The surface this nanobody covers on the ester cyclase of Saccharothrix coeruleofusca is a largely hydrophobic patch, formed by a helical stretch near the end of the chain, a neighboring loop and a little strand. Everything that follows is computed rather than measured: a model predicts each structure and scores its interface.

The target: MAQPAVPSIVEGLTAGQREAVEKLYRGVAGEFDLLDEAVTPNWSDIPAAPGQAPGPDGVKPQFAKFHQVFQDVSVTIHEVVGANGRAAVRAEIRASFTGEWMGVVGTGRECVIPIHEFHHFDGDRIATSWHMEDWLGWLRQVGTTGFTIS

The starting nanobody: QVQLVESGGGLVQAGGSLRLSCAASGRGFSLIEMGWFRQAPGKERESVAAIEVSDGSTHYADSVKGRFTISRDNSKNTVYLQMNSLKPEDTAVYYCAAIMVNIRNPNDPYIYWGQGTQVTVSS

Predicted structure:
């Protein structure tokens, strides 16, 4: 059965800003060099992980740690709404959970992590991001009932 | 540091009852959810029952619905598992678990585990 395409709503962004958003999430999915094109050198990623430097050089080690724990990572952008040099993004990460994260040891089953983010642009690059992942929903998915696809 | 202390396990005849308790402590942490898991020899750990702190919502594995009841004492951060109509297949080590957040990092929940308590149901 073919899975229907999830609609993306992209309004109020320049073509370059849309490209930066796409590159950011491809970077999350493992194309780390695209982060250099997506965000500014001093990009503020809020909240920052302990010890995370600004910019793409700071986040690449954090994404590398994530990819050691989660395999076959893909990101789906569900919605992008933009206005006045800002974007709101609704997306999700799908991955195989193989490592250890937040007190749970993975069994290799697929999991889903919803993400909601706000971005401010400097020109056609992202200068600041505020990120929120549904880690509690993920913990309930993998920690209480094992792997459950929602 | 977070600590979970289980009690109430033991040996019981099939058809009998047991009540497990688990007390959670941890200065600087907020409790989100507590629950019980079990692991029989050679099997994966499985969830049994859980209760959300915010609204008291409960969740149960299909295998225990109608026989087990989870409840909590809000004043003590203590959760109870009343296990009725016990069957030999309920034999396992039962683990208390708690999802907690450090109040300084509320977007980073962690699941914490107790040491486990043995429940043995003889036929």
């Amino acid at each position: 059965m073919a899975q229907p395409a999830v609609p993306s709503i992209v309004e109020g962004l320049t073509a370059g800003q849309r490209e930066a958003v796409e590159k950011l999430y491809r970077g999350v999915a493992g194309e780390f060099d695209l982060l250099d094109e997506a965000v500014t050198p001093n990009w503020s990623d809020i909240p920052a992980a302990p010890g995370q430097a600004p910019g793409p050089d700071g986040v690449k080690p954090q994404f590398a740690k994530f990819h050691q724990v989660f395999q076959d990572v893909s990101v789906t952008i569900h919605e992008v709404v933009g206005a006045n040099g800002r974007a709101a993004v609704r997306a999700e990460i799908r991955a195989s959970f193989t490592g250890e994260w937040m007190g749970v040891v993975g069994t290799g089953r697929e999991c889903v992590i919803p993400i909601h983010e706000f971005h401010h642009f400097d020109g056609d690059r992202i200068a600041t991001s505020w990120h929120m992942e549904d880690w509690l929903g993920w913990l309930r998915q993998v920690g209480t009932t094992g792997f459950t696809i929602s | 540091q977070v600590q979970l202390v289980e009690s109430g396990g033991g040996l019981v005849q099939a058809g009998g009852s047991l009540r497990l308790s688990c007390a959670a402590s941890g200065r600087g942490f907020s409790l989100i959810e507590m629950g019980w898991f079990r692991q029989a020899p050679g099997k994966e750990r499985e969830s049994v029952a859980a209760i959300e702190v915010s609204d008291g919502s409960t969740h149960y594995a299909d295998s225990v619905k109608g026989r087990f009841t989870i409840s909590r004492d809000n004043s003590k951060n203590t959760v109870y598992l009343q296990m009725n109509s016990l069957k030999p297949e309920d034999t396992a080590v039962y683990y208390c678990a708690a999802i907690m957040v450090n109040i300084r990092n509320p977007n980073d929940p962690y699941i914490y585990w107790g040491q486990g308590t043995q429940v043995t149901v003889s036929s």

Numbering runs sequentially along each chain, not by an antibody scheme. At the start, binder Ile32 (CDR1) and Ile99 and Pro109 (CDR3) gather around target Leu136, while binder Glu33 (CDR1) forms a salt bridge with target Arg140. Each round alters the working design, the best so far, and is judged against it. Substitutions are always in the binder.

Round 1 pairs Ile32 to Met with Ile111 to Tyr, and predicted affinity falls sharply. CDR3's Ile111 had touched target Gly103 and Leu139 and made a backbone hydrogen bond with Met102. The variant has no reliable pose, and either substitution could be responsible.

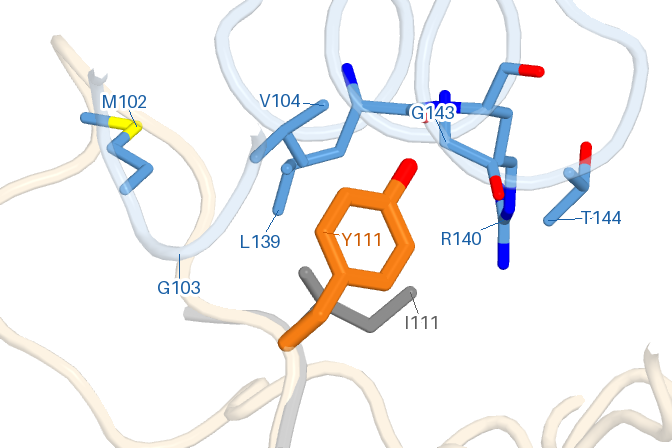
Ile111 to Tyr, overlaid on the earlier pose near target Met102, Gly103 and Leu139, with the old side chain gray, the new one orange and target residues blue. Only one of the repeated predictions is pictured each time, with dashes for its possible hydrogen bonds; some don't hold up in repeat predictions, and the text doesn't count them.

Round 2 tries Ile111 to Gly alone, which is predicted to impair binding. The model cannot place this variant confidently. Glycine keeps the backbone atoms that bond to target Met102, so the side chain probably matters too.

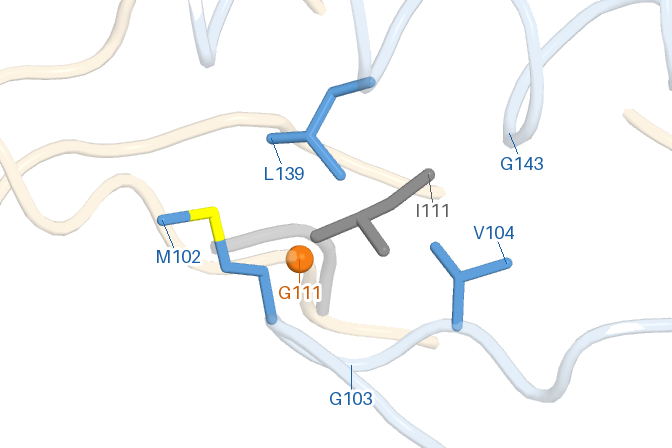
Ile111 to Gly, overlaid on the earlier pose near target Met102 and Leu139.

In round 3, Glu52 to Thr with Ile111 to Met is computed to be favorable. The pose shifts, and Met111 keeps the backbone bond while lying against target Val104 and Gly143 instead of Gly103 and Leu139. CDR2's residue 52 only grazes target Arg140, before and after. Methionine's flexible chain may fit better, though this round cannot divide the credit. Both substitutions enter the working design.

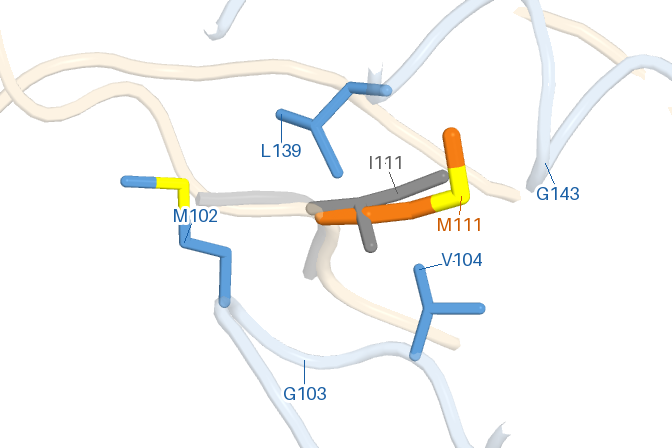
Ile111 to Met beside target Met102, Val104 and Gly143.

Round 4, Asp108 to Tyr with Pro109 to Leu, yields a much poorer predicted binder, with no dependable pose. Asp108 had only brushed target Met102, but Pro109 had nestled against Trp135, Leu136 and Leu139. Losing that rigid ring is a plausible, unproven cause.

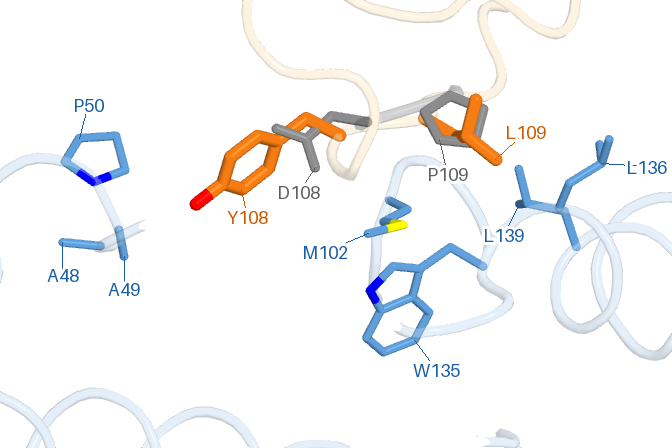
Pro109 to Leu and Asp108 to Tyr near target Met102, Trp135, Leu136 and Leu139.

Asn107 to Ser, in round 5, is computed to be strongly unfavorable. This CDR3 asparagine had rested on target Met132, and the variant's placement is uncertain. Serine may be too short to maintain the contact.

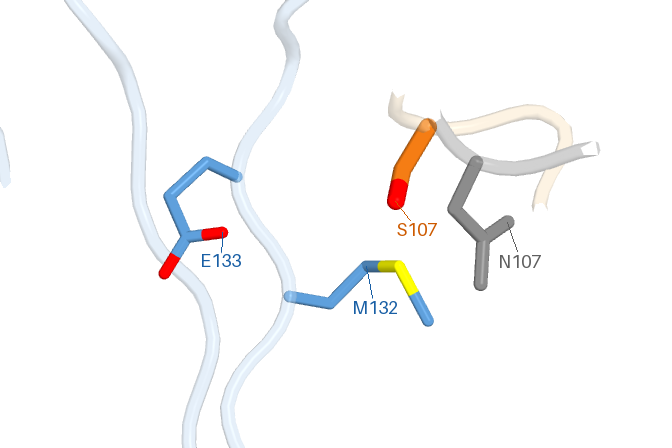
Asn107 to Ser, overlaid on the earlier pose near target Met132.

Round 6 combines Thr52 to Ser and Tyr110 to Ala, and predicted affinity falls. Tyr110 had covered target Met102 and Gly103 and hydrogen-bonded to the Gly103 backbone. In a shifted pose, alanine reaches only Met102, and Ser52 loses the faint touch on Arg140. Reduced coverage of the target loop may explain the decline.

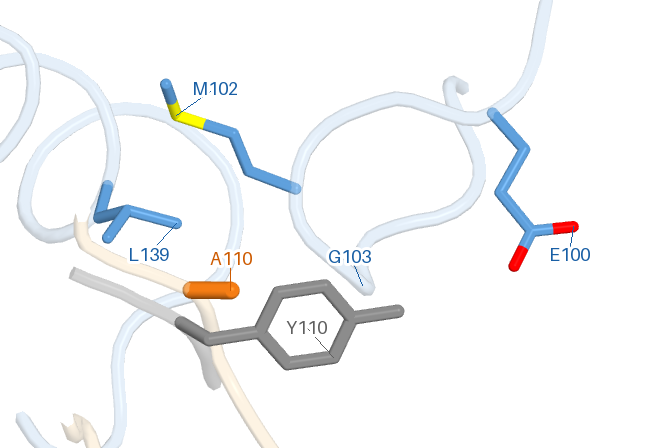
Tyr110 to Ala beside target Met102 and Gly103.

Round 7 brings Asp108 to Phe and Tyr110 to Arg, together predicted to improve binding. Where aspartate hardly engaged the target, Phe108 meets Pro47 and Trp135, natural partners for an aromatic ring. Arg110 gives up the hydrogen bond but still spans target Met102 and Gly103. The added hydrophobic contact may drive the gain, although neither change is tested alone. Both are kept.

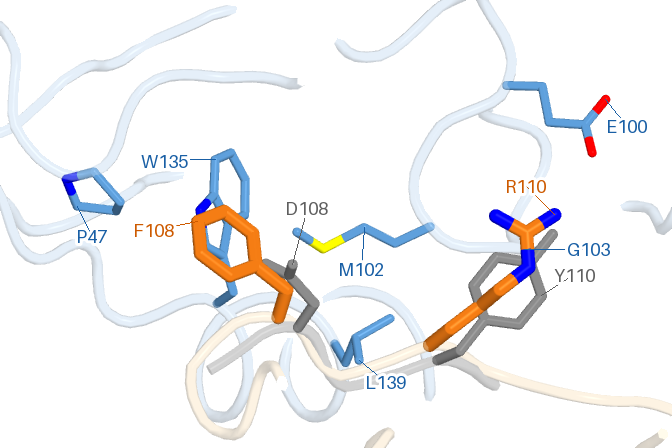
Asp108 to Phe and Tyr110 to Arg near target Pro47, Met102, Gly103 and Trp135.

With Asn107 to Leu and Pro109 to Ala, round 8 is far inferior by the score. No trustworthy pose emerges. The pair disturbs both the contact with target Met132 and the proline's seat on Trp135, Leu136 and Leu139, so the cause is ambiguous.

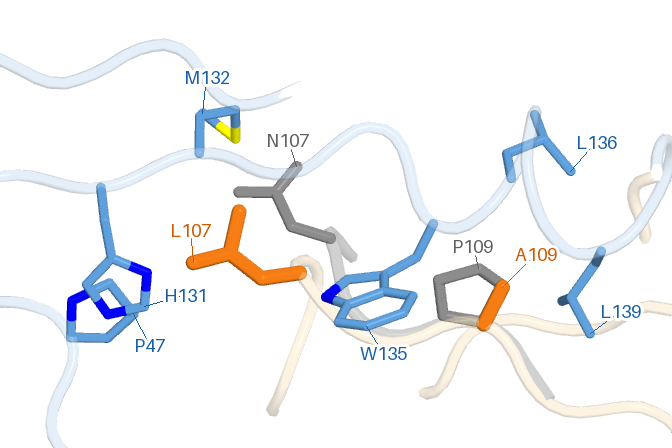
Pro109 to Ala and Asn107 to Leu, overlaid on the earlier pose near target Met132, Trp135 and Leu136.

Round 9, Ile32 to Val, leaves predicted affinity about level. Valine still touches target Leu136, suggesting that the extra carbon is dispensable, and binder Met111 picks up target Phe147. Ile32 stays.

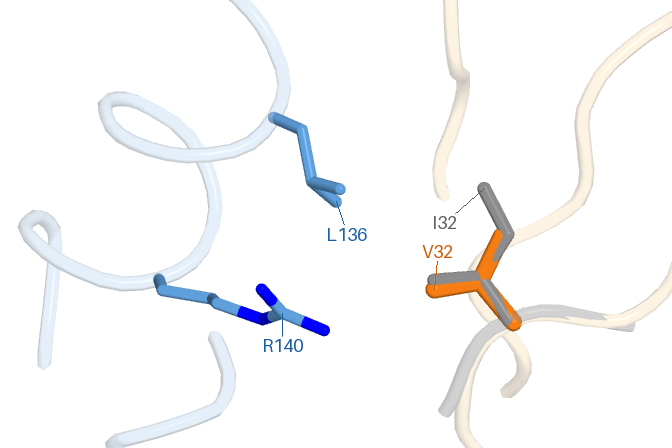
Ile32 to Val beside target Leu136 and Arg140.

In round 10, Glu33 to Tyr with Pro109 to Trp is predicted to impair binding severely. The salt bridge to target Arg140 disappears, and Tyr33 lies on Phe147 and Ile149. Trp109 touches target Met102, Trp135 and Leu139, but not Leu136. As the pose shifts, binder Ile32 and Ile99 also lose Leu136, and framework Phe37 leaves target Gly143. New framework contacts with target Thr144, Thr145 and Gly146 apparently cannot compensate.

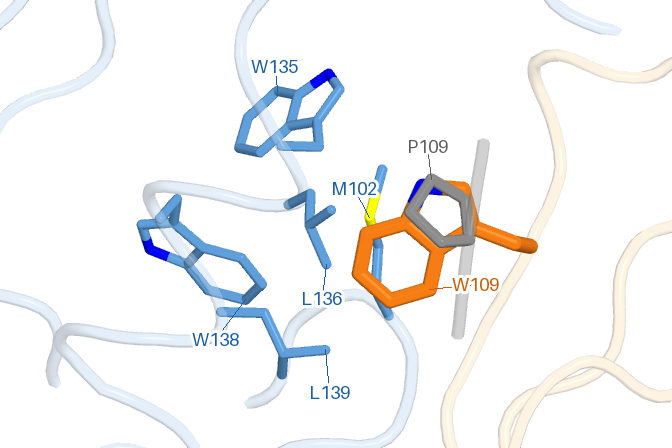
Pro109 to Trp among target Met102, Trp135, Leu136 and Leu139.

Round 11 reverses an earlier substitution with Met111 to Ile, and predicted affinity drops steeply. Isoleucine keeps the backbone bond and target Val104, and adds Leu139 and Phe147, but the pose moves and binder Phe37 loses target Gly143. The contacts alone hardly explain so large a fall, but the reversal shows that methionine itself matters to the prediction in this design.

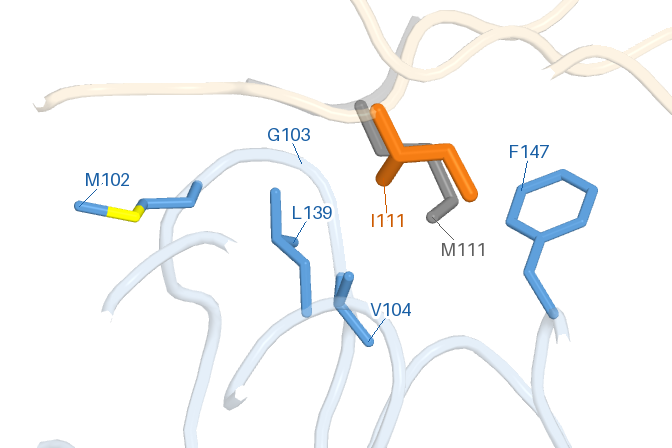
Met111 to Ile near target Val104, Leu139 and Phe147.

Glu33 to Asp, in round 12, gives a better predicted binder. Both acids pair with target Arg140, so the contacts offer no clear explanation. Perhaps the shorter side chain holds the salt bridge with less freedom to move. Asp33 joins the working design.

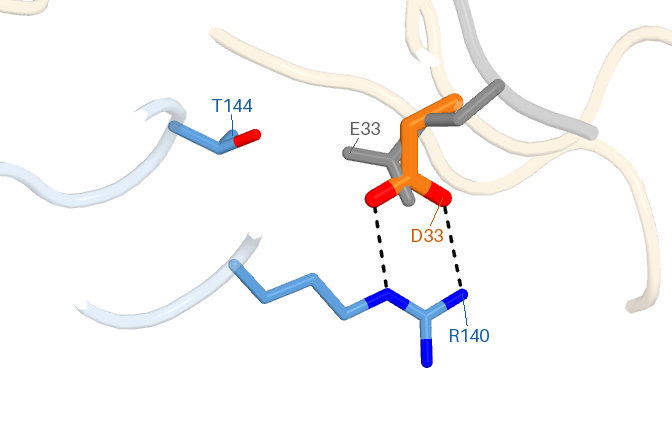
Glu33 to Asp beside target Arg140 and Thr144.

Round 13 makes Ser30 to Arg and Thr52 to Gln, and is computed to be roughly neutral. CDR1's residue 30 has no lasting target contact in either form, and glutamine skims target Arg140 just as threonine did. Neither is adopted.

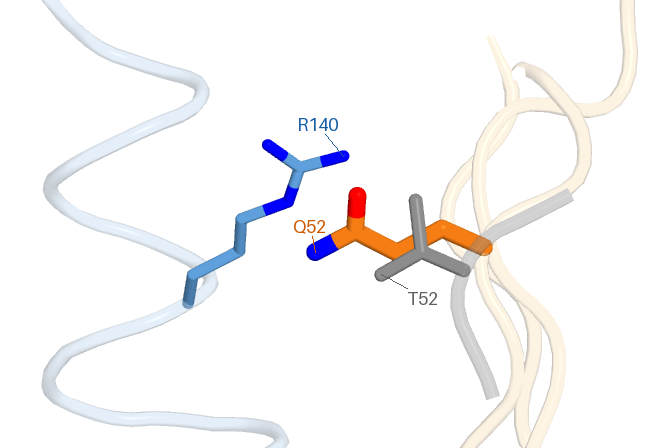
Thr52 to Gln near target Arg140.

Round 14, Ile99 to Gln plus Arg110 to Ile, is far inferior by the score and leaves the pose unresolved. Ile99 had sat on target Leu136 and Leu139, where a polar amide seems ill suited. Branched isoleucine might also cover target Met102 and Gly103 less well than arginine.

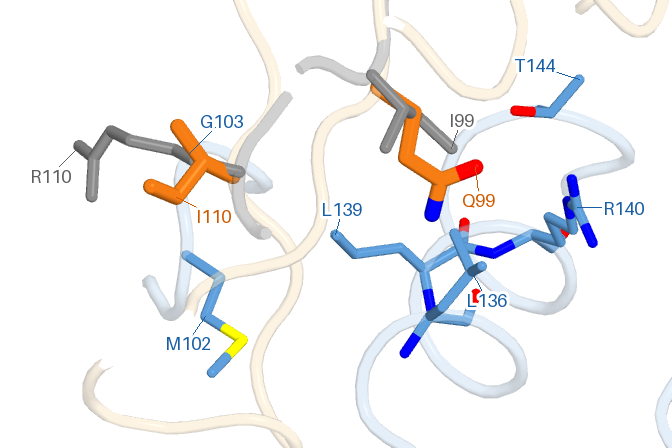
Ile99 to Gln and Arg110 to Ile, overlaid on the earlier pose near target Met102, Gly103, Leu136 and Leu139.

For Met111 to Ser, in round 15, the computed effect is strongly unfavorable, with no convincing pose. A small polar side chain probably cannot replace methionine against target Val104 and Gly143, much as glycine could not replace isoleucine.

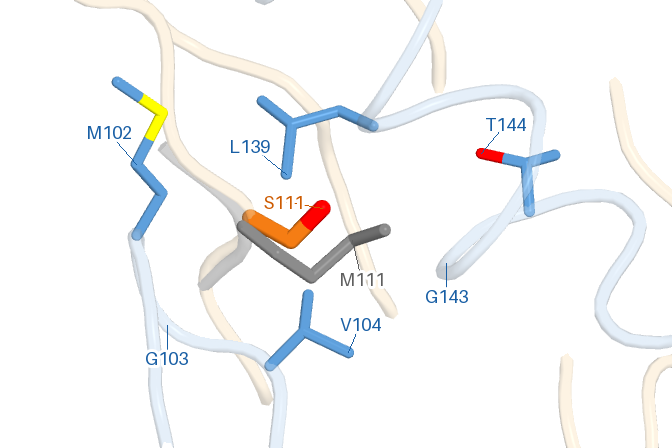
Met111 to Ser, overlaid on the earlier pose near target Val104 and Gly143.

Round 16 takes Ser30 to Arg alone, and predicted binding is essentially unchanged. The arginine again finds no steady partner, though framework Ser47 gains a contact with target Phe147. Ser30 remains.

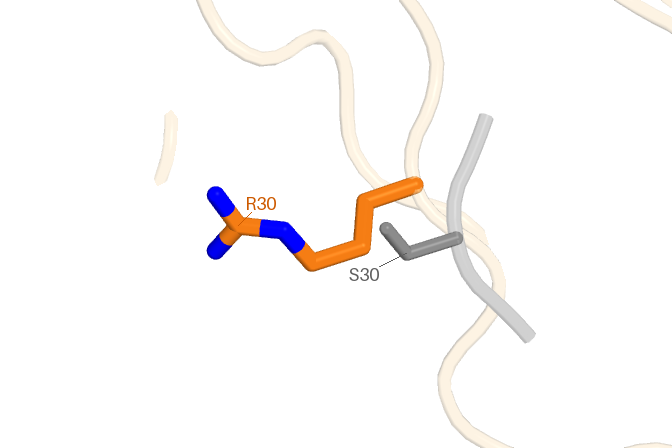
Ser30 to Arg, with no target residue close enough to draw.

Asn107 to Tyr, in round 17, is about equal by the score. Tyrosine rests on target Met132 as asparagine did, which suggests that this site accepts extra bulk without rewarding it. Asn107 is retained.

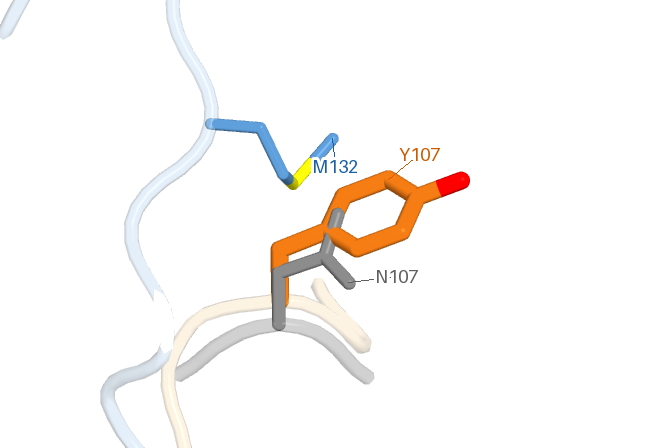
Asn107 to Tyr beside target Met132.

Round 18 joins Asp33 to Leu with Phe108 to Thr, producing a much poorer predicted binder. Leu33 trades the salt bridge with target Arg140 for a contact with Ile149, while Thr108 leaves Trp135 and only brushes Met102. Binder Phe37 also loses target Gly143. Either the lost charge or the lost ring could account for the drop.

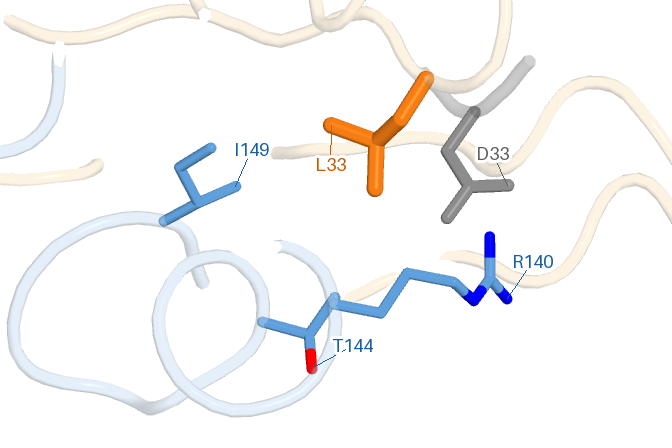
Asp33 to Leu near target Arg140, Thr144 and Ile149.

The best design overall is the one from round 12, carrying Glu33 to Asp, Glu52 to Thr, Asp108 to Phe, Tyr110 to Arg and Ile111 to Met. It is a far better predicted binder than the start, with a confidently modelled interface.

Its sequence: QVQLVESGGGLVQAGGSLRLSCAASGRGFSLIDMGWFRQAPGKERESVAAITVSDGSTHYADSVKGRFTISRDNSKNTVYLQMNSLKPEDTAVYYCAAIMVNIRNPNFPRMYWGQGTQVTVSS

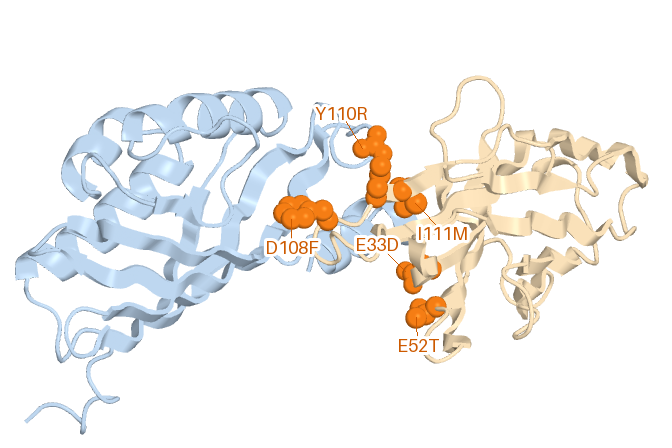
The final complex, with the target pale blue, the binder pale orange and side chains that differ from the start as orange spheres.

Against this target, the predictions favor a hydrophobic center over Trp135, Leu136 and Leu139, supplied by binder Ile99, Phe108, Pro109 and either isoleucine or valine at 32. Beside it, they favor an acid at binder position 33 facing target Arg140, with aspartate ahead of glutamate. Along the target's Met102 loop they prefer methionine at binder position 111, backbone bond intact, and a long side chain such as arginine at 110. Asparagine or tyrosine at binder position 107 serves target Met132. The framework completes the modelled interface: Phe37 lies on target Gly143 and Thr144, Ser47 touches Thr145, Glu44 pairs with Arg109, and Trp113 hydrogen-bonds to the Gly103 backbone. Binder positions 30 and 52 appear to offer little.

The predictions argue against serine at binder position 107 and against glycine, serine or a return to isoleucine at 111. Replacing Pro109, making residue 99 polar or removing the charge at 33 also looks risky, although each was tried only alongside another substitution.